Researcher: The target is a LytTR family transcriptional regulator from Chitinophagaceae, possibly just one domain of it: MYKKAFFFRQDRQLKKINLEEIIYLEAKKNYTKLYTANGSYIARISLVEAMKLLPEGKFLRVHRSYAVAADHIDVVKRDGILLASLPVEVPVSRIYYGSFTKQFTILDSADIDTGKKRTINARERRR

The starting antibody Fv, numbered sequentially along each chain, is: VH: DVQLKQSGPGLVQPSQSLSITCTVSGFSRTDFMVHWVRQSPGKGLEWLGVILNIRNTLYNAAFISRLTISKDNSKSQVFFKMNSLQANDTGIYYCGRGALYDLIDYWGQGTSVTVSS VL: DIQMTQTTSSLSASLGDRVTISCRASQDILGDLNWYQQKPDGTVKLLIYYASNLHSGVPSRFSGSGSGTDYSLTISNLEQEDIATYFCQQYLLDPLTFGGGTKLEIK

Modeller: All structures and binding outcomes here come from computation, not measurement.

Researcher: The first candidate combines VH R29K, VH Y101V and VL D32N. How does it fare?

Modeller: It is predicted to bind worse, and its placement on the target is uncertain. Originally, VH Y101 in CDR-H3 lies against target Y35, G39 and L86 and hydrogen-bonds to the backbone of T36 and G39, while VL D32 forms salt bridges with target K28 and K33. Valine lacks the ring and hydroxyl, and asparagine lacks the charge. VH R29 only grazes the target, but no mutation can be singled out.

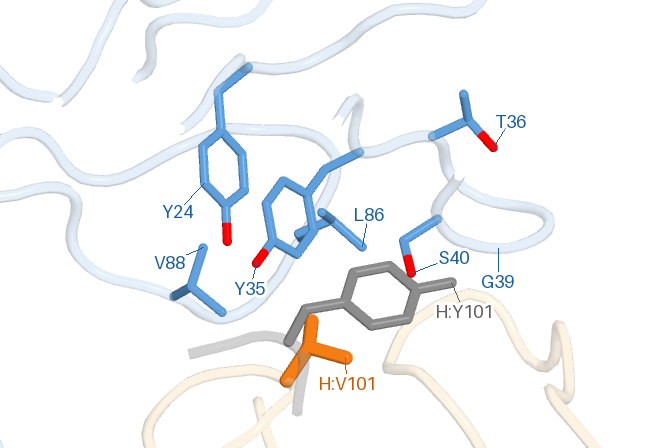
VH Y101V near target Y35, T36, G39 and L86, with the old side chain gray, the new one orange and target residues blue. Only one of the repeated predictions is pictured each time, with dashes for its possible hydrogen bonds; some don't hold up in repeat predictions, and the text doesn't count them.

Researcher: What about VH Y101V with VH N53S and VL D32Y?

Modeller: This is a poorer predicted binder than the start, again without a reliable pose. It removes the same tyrosine and acid, and shortens VH N53, which hydrogen-bonds to the backbone of target S85. Any of these could matter.

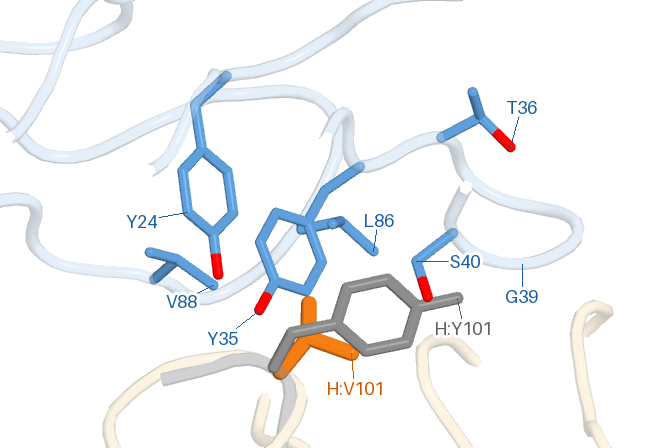
VH Y101V beside target Y24, Y35, L86 and V88.

Researcher: And VH L52M, L58A and A99V together?

Modeller: They are inferior by the score, with no dependable pose. In CDR-H2, VH L52 rests on target A37 and L86, and VH L58 on target N38 and G39. A more flexible methionine and a shorter alanine may loosen that fit. VH A99 has no consistent contact to lose.

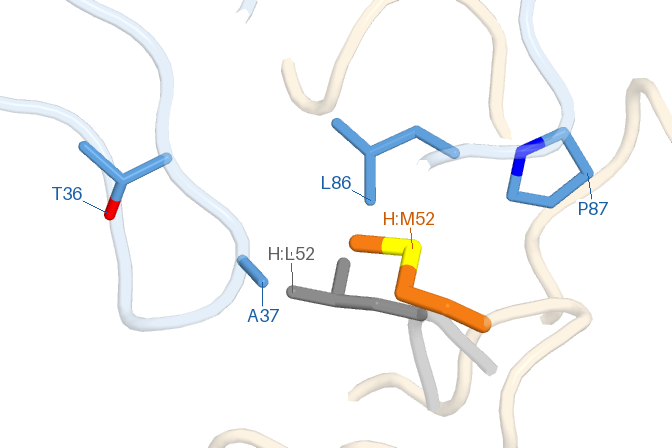
VH L52M near target A37 and L86, with the variant laid onto the earlier design's pose.

Researcher: What does VL L92Y do alone, in CDR-L3?

Modeller: The candidate is predicted to bind worse. The leucine makes a hydrophobic contact with target I42. A larger, flat ring may fit poorly there, though its position is too uncertain to tell.

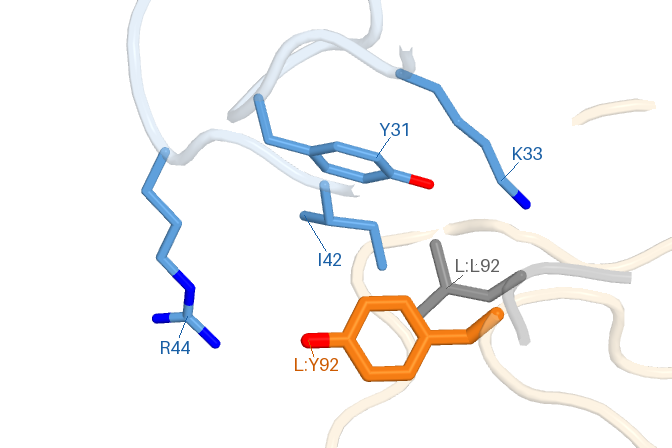
VL L92Y near target Y31, K33 and I42.

Researcher: Next are VH Y101R, VH D102N and VL Y50F.

Modeller: Together they make a poorer predicted binder, with no trustworthy pose. The aromatic ring at VH 101 goes, as does the charge that pairs VH D102 with target K33. VL Y50 only brushes target K28, so I suspect the VH mutations more.

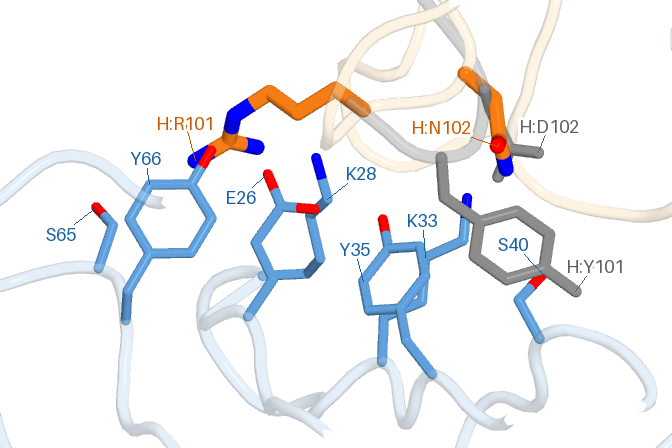
VH Y101R and D102N near target K33 and Y35, with the variant laid onto the earlier design's pose.

Researcher: How about VL Y91R, in CDR-L3?

Modeller: It is predicted to bind better and becomes the working design. The tyrosine offers a backbone hydrogen bond to target K33. Arginine keeps that, adding a salt bridge with target E26 and a hydrogen bond to target Y35. These gains apparently outweigh repulsion from nearby target K28 and K33.

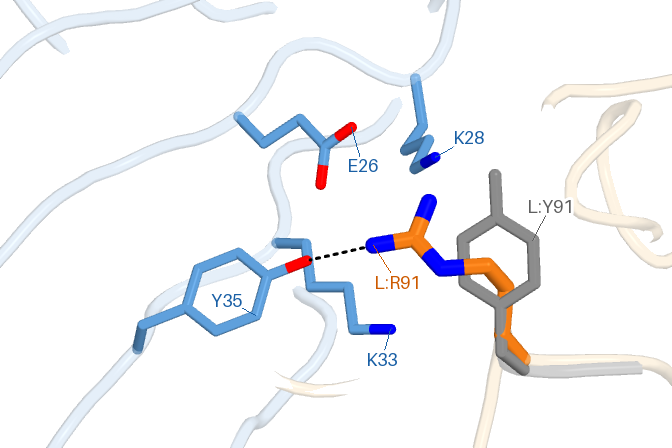
VL Y91R among target E26, K28, K33 and Y35.

Researcher: On that background, what do VH L52K, VH L58F and VL Y50R give?

Modeller: A far poorer predicted binder, which cannot be placed reliably. Lysine puts a charge where VH L52 meets nonpolar target A37 and L86, phenylalanine adds bulk by target N38 and G39, and arginine brings positive charge toward target K28. Each is a plausible cause.

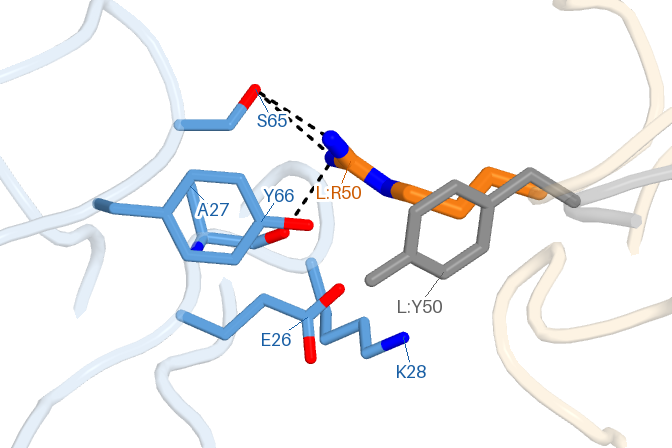
VL Y50R near target E26, K28 and Y66.

Researcher: And VL D94K alone?

Modeller: It is predicted to bind far worse, and its pose is unresolved. The aspartate, in CDR-L3, only skims target S40, so its contacts do not explain the drop. Reversing the charge may be unfavorable against this lysine-rich target.

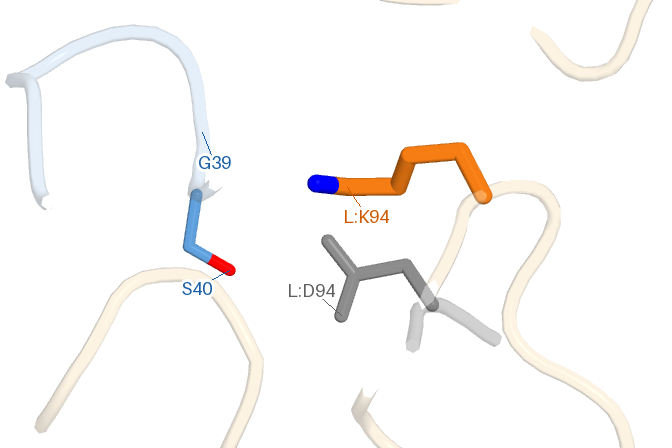
VL D94K beside target G39 and S40.

Researcher: What happens with VH M33I, in CDR-H1?

Modeller: This candidate is far superior by the score and is the new working design. Methionine contacts target P87 and V88, whereas isoleucine contacts only P87, and VH L100 gains a backbone hydrogen bond to target Y24. The shorter, stiffer side chain may let neighboring CDR-H3 settle better, though the contacts hardly account for so large a gain.

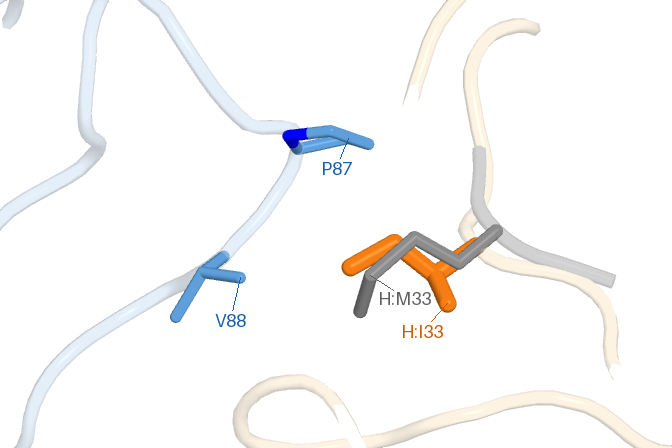
VH M33I beside target P87 and V88.

Researcher: Back at VL 94, what about D94Q?

Modeller: Predicted binding is about the same, so the aspartate stays. Glutamine lightly touches target G39 as well as S40. Elsewhere, VH L52 loses contact with target L86, and VL L92 loses a backbone hydrogen bond to target K33. Since a neutral residue is tolerated, the earlier lysine probably hurts by adding positive charge rather than by removing the acid.

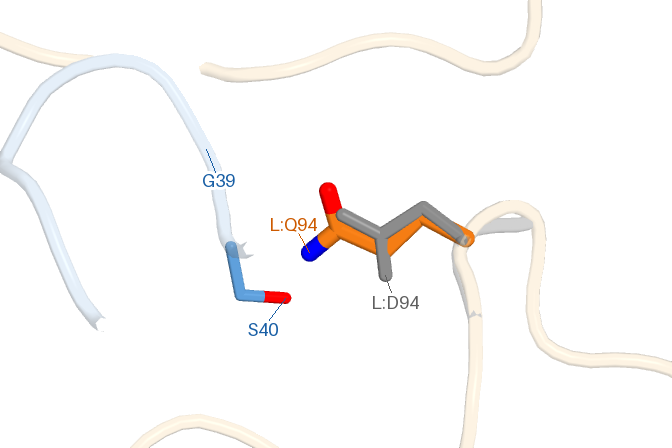
VL D94Q beside target G39 and S40.

Researcher: How does VH D102N do by itself?

Modeller: It is predicted to bind worse. The salt bridge with target K33 gives way to glancing contacts with K33, Y35 and S40. VL D32 regains its own bridge to that lysine and VL L30 reaches target I42, without making up the loss. Asparagine is nearly the same size as aspartate, so the charge seems to be what counts.

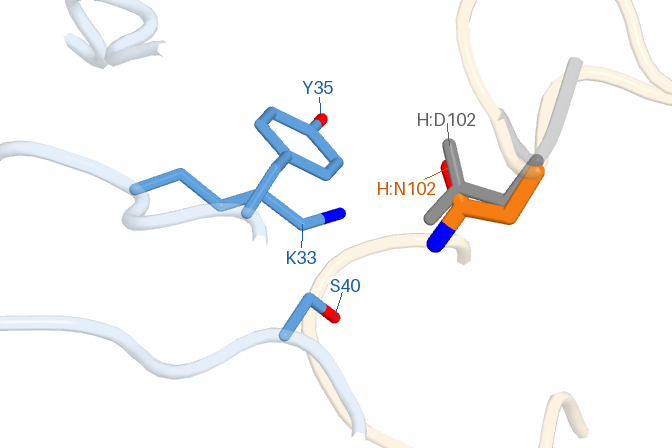
VH D102N near target K33, Y35 and S40.

Researcher: Now take VH D31S, VH L100F and VL Y50W.

Modeller: That combination is far inferior by the score. Serine loses the contact VH D31 makes with target P87. VL Y50 sits against target K28 in the working design, but tryptophan only grazes K28, E26 and Y66. Phenylalanine keeps the backbone bond to target Y24 and adds contact with target P91, and VL D32 again pairs with target K33. The lost packing may outweigh these gains, but the mutations cannot be separated.

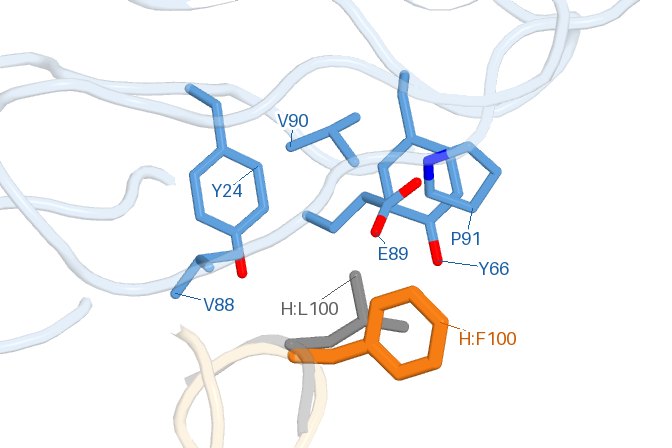
VH L100F near target Y24, Y66, V88 and P91.

Researcher: What about VL L92F?

Modeller: It gives a poorer predicted binder. Phenylalanine still meets target I42, but the backbone hydrogen bond to target K33 disappears. VL D94Q loses that bond at no evident cost, so the ring's shape may matter more, which would fit the tyrosine result too.

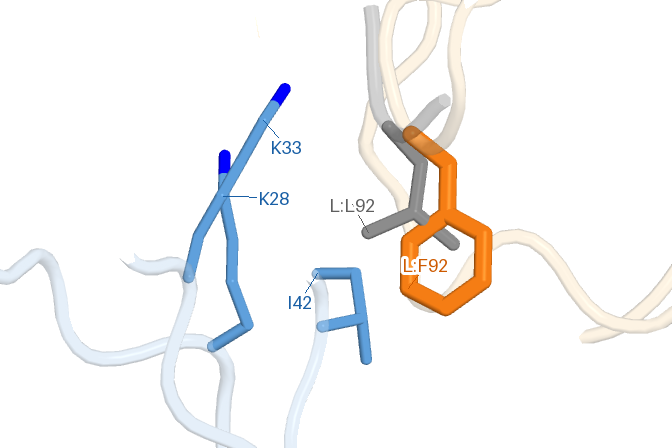
VL L92F near target K28, K33 and I42.

Researcher: And VL L92Q?

Modeller: That one is predicted to bind far worse. Glutamine also touches target I42 and loses the backbone bond. VL L93 leaves I42 and VH L52 leaves target L86, although VL D32 picks up the bridge to target K33. A polar amide is probably a poor partner for isoleucine. All three replacements suggest that this spot prefers a branched aliphatic side chain.

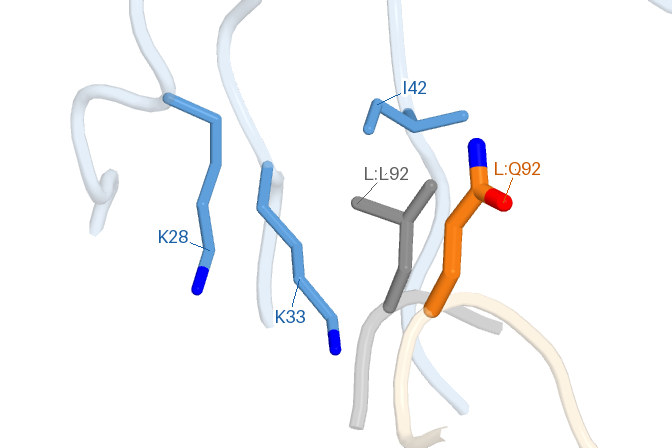
VL L92Q near target K28, K33 and I42.

Researcher: What do VH G98A, VH A99Y and VL G31D do together?

Modeller: They yield a better predicted binder and are carried forward. In CDR-L1, the glycine scarcely reaches target K29, while aspartate lies against it and forms a salt bridge. In CDR-H3, VH A98 has no steady contact, like the glycine before it, and VH Y99 newly brushes target P91.

Elsewhere, VH R29 gains a hydrogen bond to the backbone of target P87, VH I33 reaches target V88, and VH L100 meets target Y66. Lost are the VH L52 contact with target L86 and the hydrogen bonds from VH L100 to target Y24 and from VL R91 to target Y35. The new salt bridge is an appealing explanation, but no candidate isolates it.

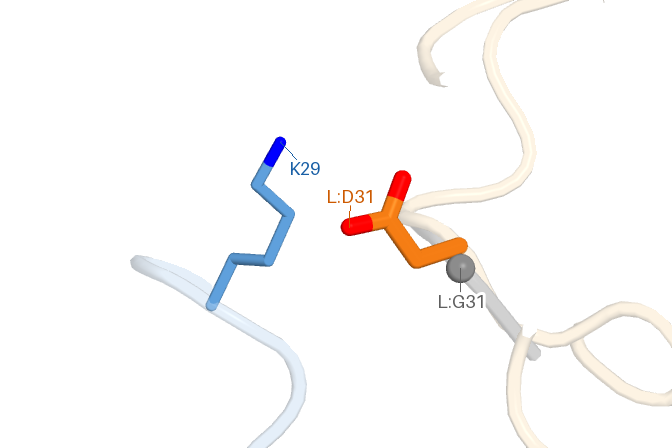
VL G31D beside target K29.

Researcher: Which design is best overall?

Modeller: This last one, with VH M33I, G98A and A99Y and VL G31D and Y91R. It is predicted to bind far better than the start, with a confidently modelled interface: VH: DVQLKQSGPGLVQPSQSLSITCTVSGFSRTDFIVHWVRQSPGKGLEWLGVILNIRNTLYNAAFISRLTISKDNSKSQVFFKMNSLQANDTGIYYCGRAYLYDLIDYWGQGTSVTVSS VL: DIQMTQTTSSLSASLGDRVTISCRASQDILDDLNWYQQKPDGTVKLLIYYASNLHSGVPSRFSGSGSGTDYSLTISNLEQEDIATYFCQQRLLDPLTFGGGTKLEIK

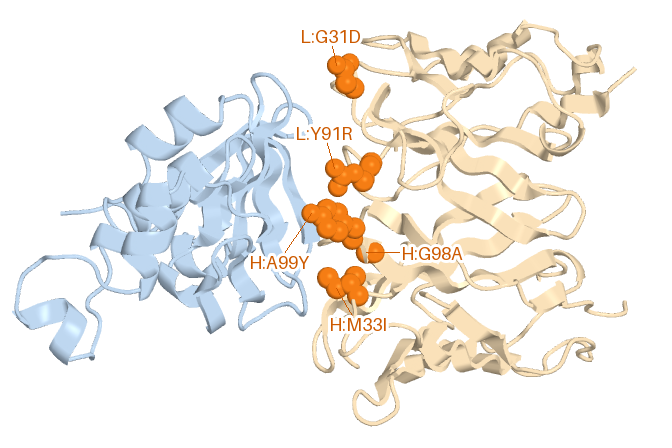
The final complex, with the target pale blue, the binder pale orange and side chains that differ from the start as orange spheres.

Researcher: So what does this target want from a binder?

Modeller: The predictions favor matched charges along its charged strands and the adjoining loop: aspartate at VH 102 for target K33, arginine at VL 91 for target E26, and, less certainly, aspartates at VL 31 and 32 for target K29 and K28.

They also favor branched hydrophobic side chains, with isoleucine at VH 33 by target P87 and V88, and leucine at VL 92 against target I42. VH Y101 packs against target Y24, Y35 and L86 while hydrogen-bonding to the target backbone, VH L100 covers target Y66, V88, V90 and P91, and VH L52, N53 and L58 engage the target loops. These five look worth keeping, though none is mutated alone.

The predictions argue against neutralizing VH D102, placing lysine at VL 94, or putting an aromatic ring or polar amide at VL 92.